The binder covers a patch of an N-acetyltransferase from Bacillota that centers on a short, acid-rich helix and the loops beside it. This surface offers carboxylates for salt bridges, backbone groups for hydrogen bonds, and a few nonpolar side chains to rest against.

Target sequence: METLETERLILREWQDSDANDYFEIYSNSDVENAGAKICKSINESLESIHHLIKSQESWAIVLKKNNKVIGSISLSDINRHDRYKEIEYIISMDFQNKGYATEAVKCLLKYAFTELDLLVVAVCHYSSNLKSKRVIEKCGFTYEGTLRKYSRNLTDSVRYSMIKDEWENL

Starting minibinder, 83 residues: REPFRGVPAAELAAAIARAEARERRFARFEAPLPEDGRPHEHSMALEGTSDRRVRFQLFDKNRGKYYPVEFDRREGQAYLLNQ

This is the structural model for those sequences.
């Protein structure tokens, strides 16, 4: 996977040595707001990291100033078209409200539309996840609709997209 | 079960208390190790808790090694868990 860089962040492939930071991020219920499973052990962290590495669709979000992994961001094929992918992200609850999610998403949007030549990038959030809503709006996504009871936990899924021409005019 | 001597029990108790006060399953701290007396950076991943016992993976960042430990709150002592 290509390593990406922003002002404050490195987006790089996950590695086994991230297991401790992964557990710190995923071991509390905050991650369920983003549809992720709570991590209960270091062994589960390693198993999850191995899946993330194998997918080749996920980056560890690393804070430059101390080399700490503070989150995860992915750009995934959702079985629609080669030029259509979906972003998912999580920022550690201890690092939220500092602009890191917005910074990472904007970085990945640039990579998606320039290096991967995607036509469409999608993103969604649970209707209750107002923090994610604000991040998505700040990145300039277009609201498409709310799918009632769509999520696995039977909550509403609020869905957005960005088309390449829209990104180029931001 | 084998007593754990890698980190003083008081340091482990303080880290557990700090994690619980913050409503987290994780804590970072520095503690000296008996053999060299210099502080090592540690982290604690809480994997099970009860009124009496706390089970965790203790990571010594300087050694790059995990230790499965159980702390007994009543005794104020820590034990190395069997693998």

Every complex described here is a computed model, and every binding outcome is a prediction drawn from those models rather than a measurement.

At the start, binder R22 and R24 pair with target D94, and binder R28 pairs with target D21 and E24. Binder R25 reaches the backbone of target S27, while the binder's strands lie across target N20, F23 and I42. Each variant is built on the running best, which is initially this design.

## Variant 1: M44L, R53P, F71Y

Binder M44, R53 and F71 sit in strands 2, 3 and 4, and none is in lasting contact with the target. In this binder, replacing them with leucine, proline and tyrosine is predicted to reduce binding sharply.

The variant has no reliable placement on the target. Proline lacks the backbone NH that strands use to pair, so R53P may disturb the sheet, although its effect is not isolated. The starting design remains the running best.

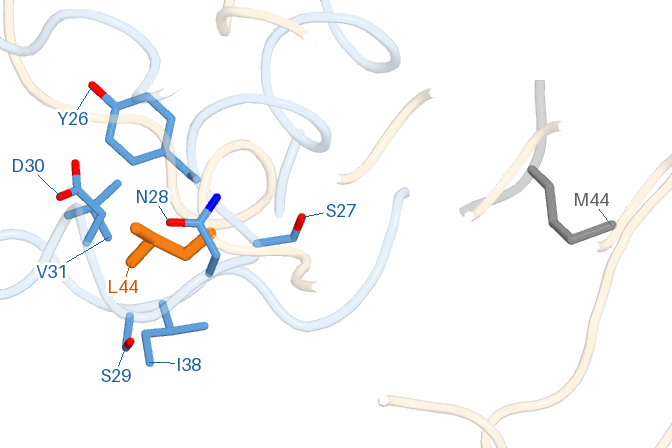
M44L is overlaid on the earlier pose near target S27, V31 and I38, with the old side chain gray, the new one orange and target residues blue. In every panel, a dashed line is a polar contact in that particular model; the description keeps to bonds found in a majority of the models.

## Variant 2: D60E

D60E lengthens an acidic side chain in binder strand 3 that does not engage the target. Against the running best, it is predicted to give a better binder.

E60 does not engage the target either, so direct contacts do not explain the gain. D60E is carried forward.

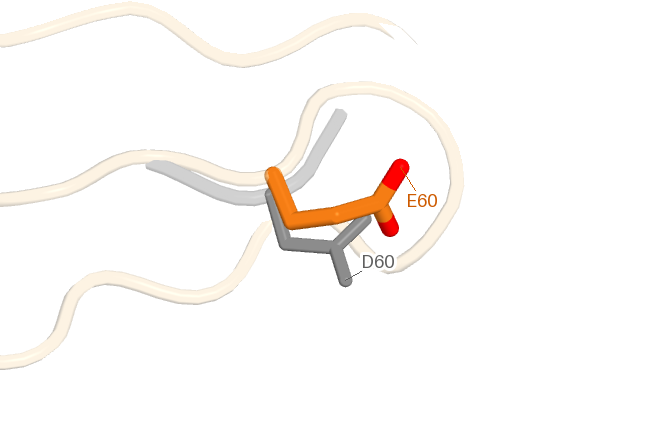
D60E is shown with no target residue near enough to draw.

## Variant 3: E11D, H42L, G64N

These replacements fall in the binder's helix 1, strand 2 and strand 4, at positions with no steady hold on the target. With all three, predicted affinity increases relative to the running best.

The new residues form no lasting target contacts. An effect on the binder's own fold is possible, but no single replacement can take the credit. All three join the running best.

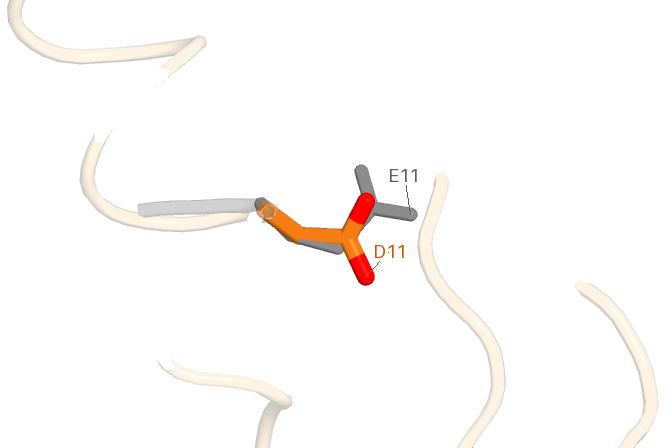
E11D is shown with no target residue in drawing range.

## Variant 4: R22K, R24M, R25Y, Y66S

In the running best, binder R22 no longer holds target D94, while binder R24 pairs with it and rests on target M93. Binder R25 lies against target F23 and S27, bonding to the latter's backbone, and binder Y66 meets target I42 and the N20 backbone. Adding these four replacements should make binding much weaker.

No dependable bound arrangement emerges. Methionine cannot form a salt bridge, tyrosine lacks arginine's charge, and serine is far smaller than the ring it replaces, so several losses may combine. None is kept.

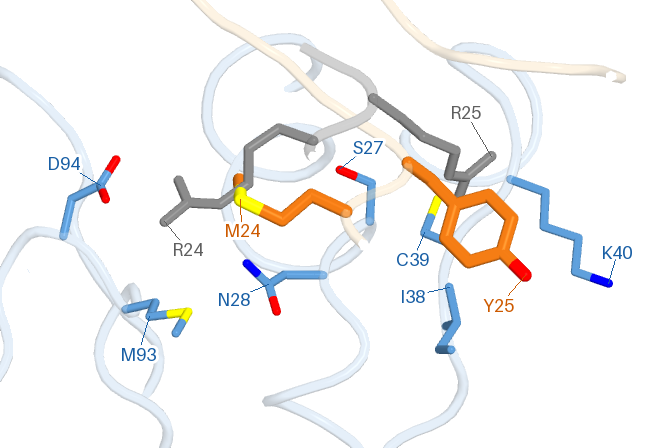
R25Y and R24M are shown with target S27, K40, M93 and D94.

## Variant 5: G48E

G48E adds an acidic side chain in binder strand 2, where glycine has no stable target partner. With it, the binder is expected to hold the target about as firmly as before.

E48 finds no partner either, which probably explains the tolerance. The running best keeps G48.

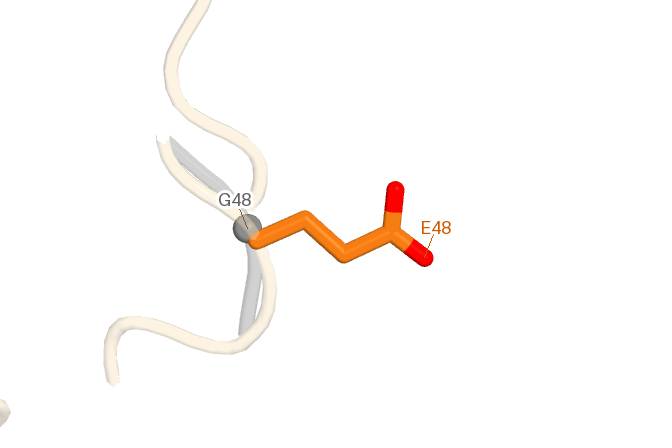
G48E is shown with no target residue close enough to appear.

## Variant 6: F59M

Binder F59, in strand 3, rests against target N20, and F59M trades its ring for a flexible chain. In this binder, the replacement greatly reduces predicted binding.

M59 still touches target N20, and binder R22 even regains its salt bridge to target D94, so the contacts alone do not account for the loss. A flat, rigid ring may fit against the asparagine, or brace its own neighbors, better than methionine does. F59 stays.

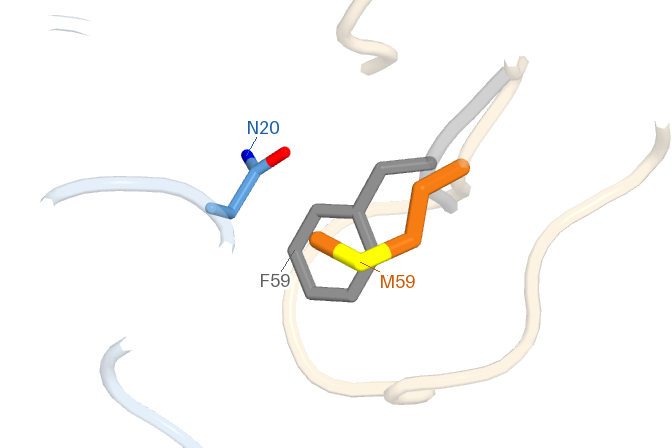
F59M is shown beside target N20.

## Variant 7: G6L, R22K, Q77R, L80R

Binder G6 lies in a loop, R22 in helix 1, and Q77 and L80 in strand 5, all without persistent target contacts. Against the running best, the four replacements are predicted to produce a better binder.

None of the new side chains takes hold of the target, but binder R25 now leans on target K40. The added positive charge might suit this acidic target at a distance, though the individual contributions are unknown. All four are carried forward.

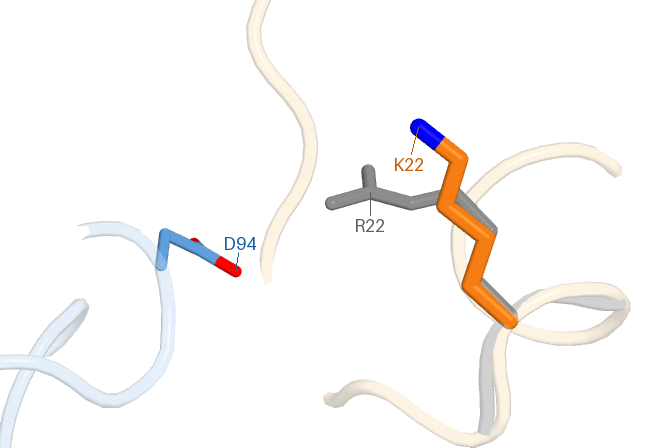
R22K is shown with target D94.

## Variant 8: E23G, R25L, N64G

Binder R25 now hydrogen-bonds to the backbone of target S27, C39 and K40. Binder E23, in the same loop, has no steady partner, and binder N64 only grazes target S17. With these replacements, predicted affinity decreases relative to the running best.

L25 settles against target F23, and neither glycine holds the target. A leucine side chain cannot donate hydrogen bonds, which is a likely cause, although the glycines may also loosen the binder. The variant is set aside.

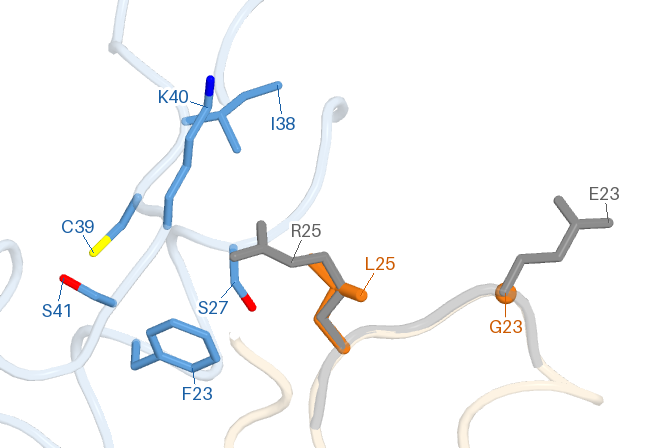
R25L and E23G are shown with target F23, S27, C39 and K40.

## Variant 9: R25N, F26W, Y66L

Binder R25 bonds to the target backbone, F26 in strand 1 nestles among target N20, F23 and E24, and Y66 in strand 4 spans target N20 and I42. Adding the three replacements should make binding far weaker.

The modelled binder finds no convincing position. Asparagine may be too short to reach the backbone, tryptophan may crowd the target helix, and leucine lacks tyrosine's hydrogen-bonding hydroxyl. The running best stands.

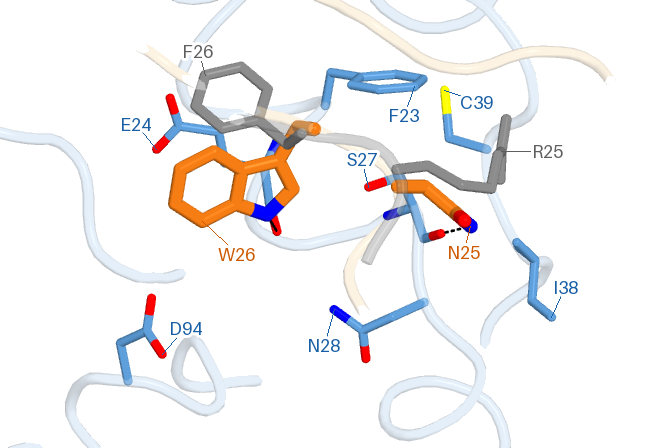
R25N and F26W are shown with target F23, E24, S27 and C39.

## Variant 10: R28I, L46V, F59W

Binder R28, in strand 1, pairs with target D21 and E24, close to the like charge of target K68. Binder L46 brushes target F23 and K40, and binder F59 covers target N20. With these replacements, the binder is predicted to hold the target much less firmly.

The pose is too uncertain to assign contacts. Isoleucine removes any repulsion from target K68 but forfeits the salt bridges, probably a poor trade. The smaller V46 and bulkier W59 may also contribute, and all three are discarded.

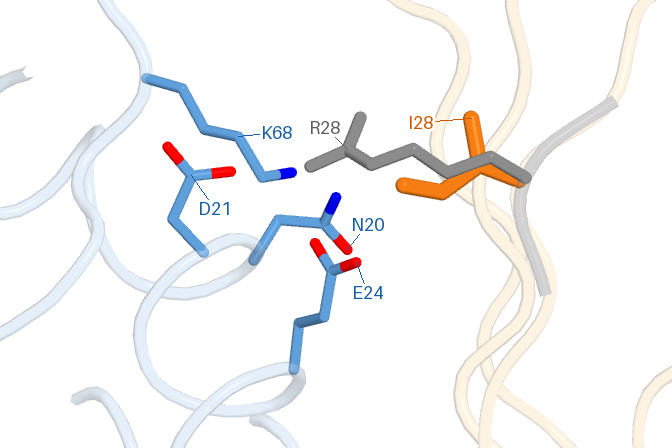
R28I is overlaid on the earlier pose near target N20, D21, E24 and K68.

## Variant 11: R25E, A45G, F59Q

This variant reverses the charge of the backbone-binding R25, removes the methyl that binder A45 sets against target F23 and I42, and replaces the ring over target N20. In this binder, the combination is predicted to reduce binding severely.

No trustworthy complex results. Glutamate cannot donate hydrogen bonds to backbone carbonyls, and glycine and glutamine both offer less nonpolar surface, so each replacement could be at fault. The running best is unchanged.

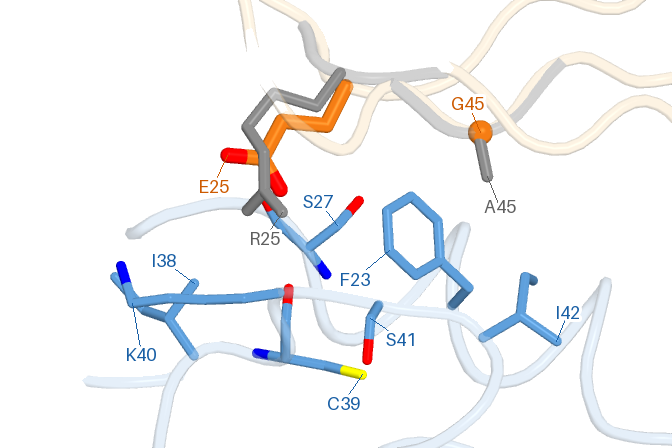
R25E and A45G are overlaid on the earlier pose near target F23, S27, K40 and I42.

## Variant 12: R25D, F26W, Y66D

Aspartates replace binder R25, which reaches target S27, C39 and K40, and binder Y66, which lies on target N20 and I42. F26W enlarges the ring facing the target helix. Against the running best, these replacements are predicted to leave a far poorer binder.

Its placement is unresolved. Short acidic side chains probably lose the old contacts and are repelled by this acidic patch. F26W again comes with other replacements, so its own cost is unknown. Nothing is carried forward.

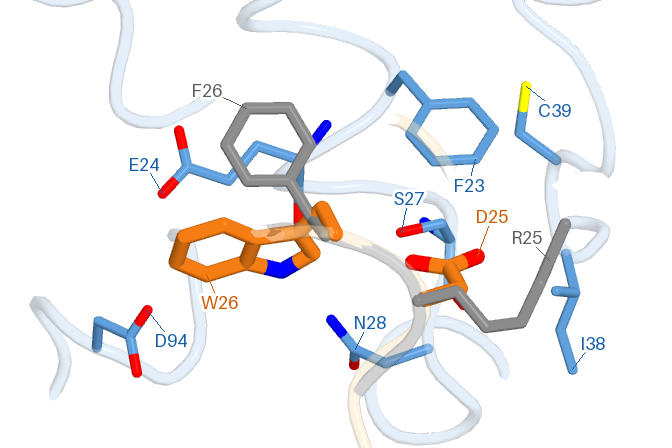
F26W and R25D are overlaid on the earlier pose near target F23, E24, S27 and D94.

## Variant 13: R24A, F26Y, R28H

Binder R24 pairs with target D94, and binder R28 with target D21 and E24. Between them, binder F26 presses on the target helix. With all three replaced, computed affinity falls far below that of the running best.

The model offers no firm binding geometry. Alanine has no charge and histidine is mostly neutral at physiological pH, so lost salt bridges are a plausible cause. Tyrosine's hydroxyl may also fit poorly. The variant is dropped.

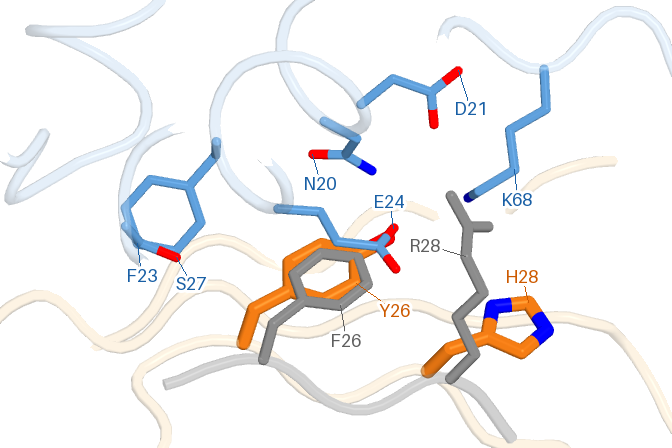
F26Y and R28H are shown with target N20, D21, F23 and E24.

## Variant 14: R25Q, F59Y, Y66L

These replacements alter binder R25, with its bonds to the target backbone, and the rings of binder F59 and Y66 beside target N20. Adding them should weaken binding greatly.

No new contacts can be read with confidence. Glutamine can donate hydrogen bonds but lacks arginine's reach and charge, while the other replacements may spoil the fit around target N20. None enters the running best.

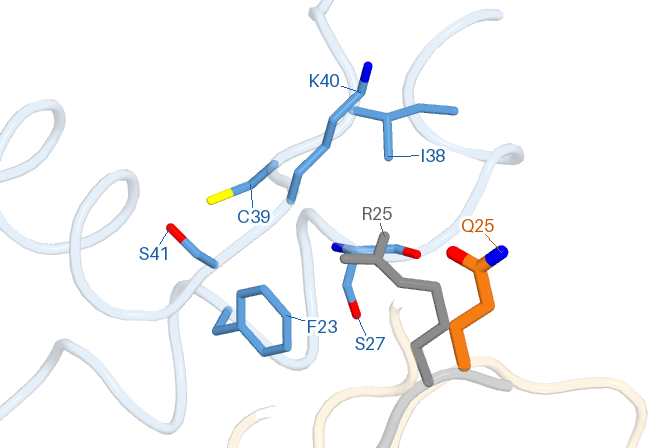
R25Q is shown with target F23, S27, C39 and K40.

## Variant 15: R24H, R28K, S43A, E47F

Binder R24 and R28 supply the salt bridges. In binder strand 2, S43 hydrogen-bonds to target N20, and E47 lies against target S41 while bonding to the backbone of target I42. With the four replacements, the binder is expected to grip the target far less firmly.

The bound position is poorly defined. Lysine preserves a positive charge, but alanine and phenylalanine side chains cannot make the former hydrogen bonds, so the loss may be spread over several sites. The running best is retained.

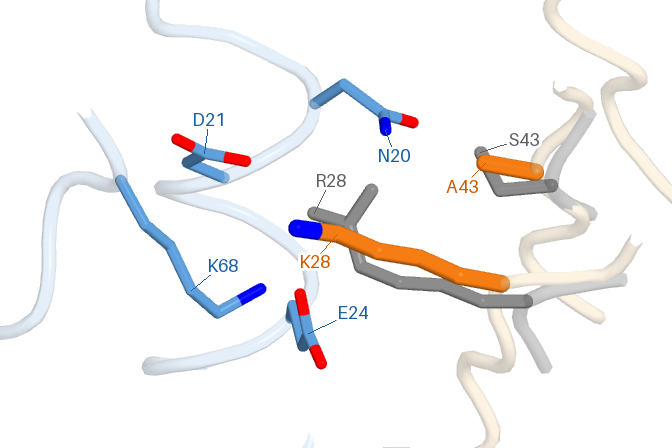
R28K and S43A are overlaid on the earlier pose near target N20, D21, E24 and K68.

## Variant 16: F71Y

F71Y now comes alone, adding a hydroxyl to a ring in binder strand 4 that has no regular target contact. In this binder, it leaves predicted binding essentially unaltered.

Y71 stays out of the interface, and binder R25 stops leaning on target K40 at no evident cost. This suggests that M44L, R53P or both drive the loss in variant 1, although the surrounding sequence differs. The running best keeps F71.

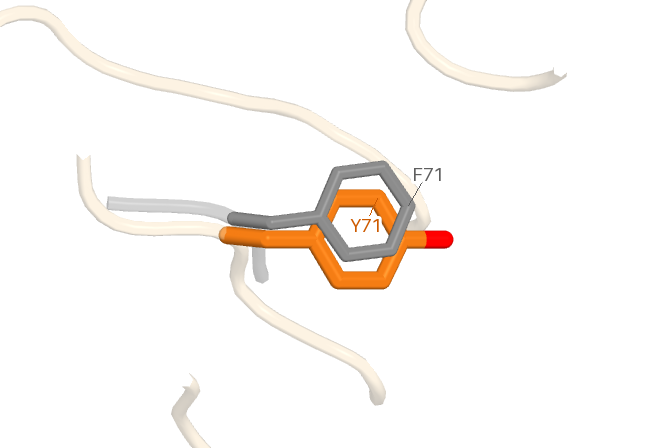
F71Y is shown with no target residue near enough to include.

## Variant 17: S43G

S43G removes the small side chain at the strand 2 position where the binder hydrogen-bonds to target N20. Against the running best, it is predicted to make a much poorer binder.

G43 loses that bond. Binder R25 also loses its bond to the backbone of target C39 and no longer rests on target K40. The missing hydroxyl and glycine's flexibility may together unsettle the wider interface. S43 stays.

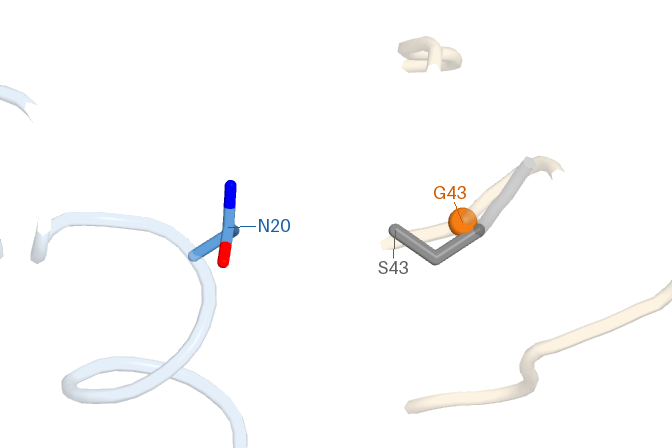
S43G is shown beside target N20.

## What the predictions favor

The best design overall is variant 7, which carries G6L, E11D, R22K, H42L, D60E, G64N, Q77R and L80R. It is predicted to bind far better than the start, and its interface is modelled with confidence.

Final sequence: REPFRLVPAADLAAAIARAEAKERRFARFEAPLPEDGRPHELSMALEGTSDRRVRFQLFEKNRNKYYPVEFDRREGRAYRLNQ

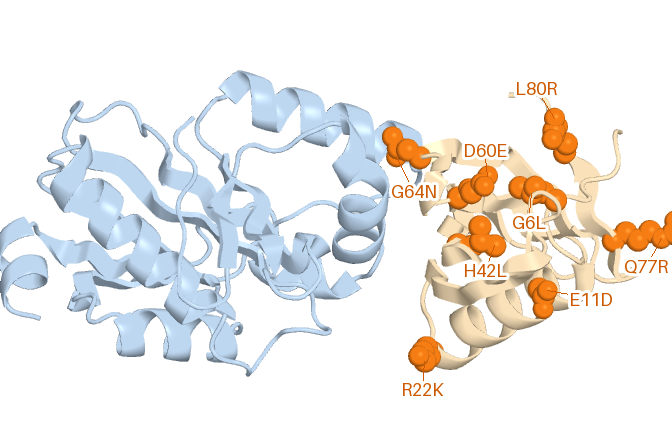
The whole final complex shows the target in pale blue, the binder in pale orange and the side chains that differ from the start as orange spheres.

None of the retained replacements makes a steady target contact, while every variant that alters a firmly contacting residue of the running best lowers predicted binding. The predictions therefore favor preserving the contact face and varying the positions around it.

On that face, they favor long, positive side chains: binder R24 for target D94, binder R28 for target D21 and E24, and binder R25 as a hydrogen-bond donor to the backbone of target S27, C39 and K40. Around target N20, they favor the aromatic rings of binder F26, F59 and Y66, together with the small hydroxyl of S43. Target I42 is met by the binder's compact A45 and polar E47 and Q57, the last of which is never varied.

The evidence is clearest for binder S43 and F59, where single replacements cause large predicted losses; the other tested preferences are inferred from combinations. The predictions argue against neutralizing the interface arginines, putting acids in place of binder R25 or Y66, resizing the interface rings and, more tentatively, placing proline in a strand.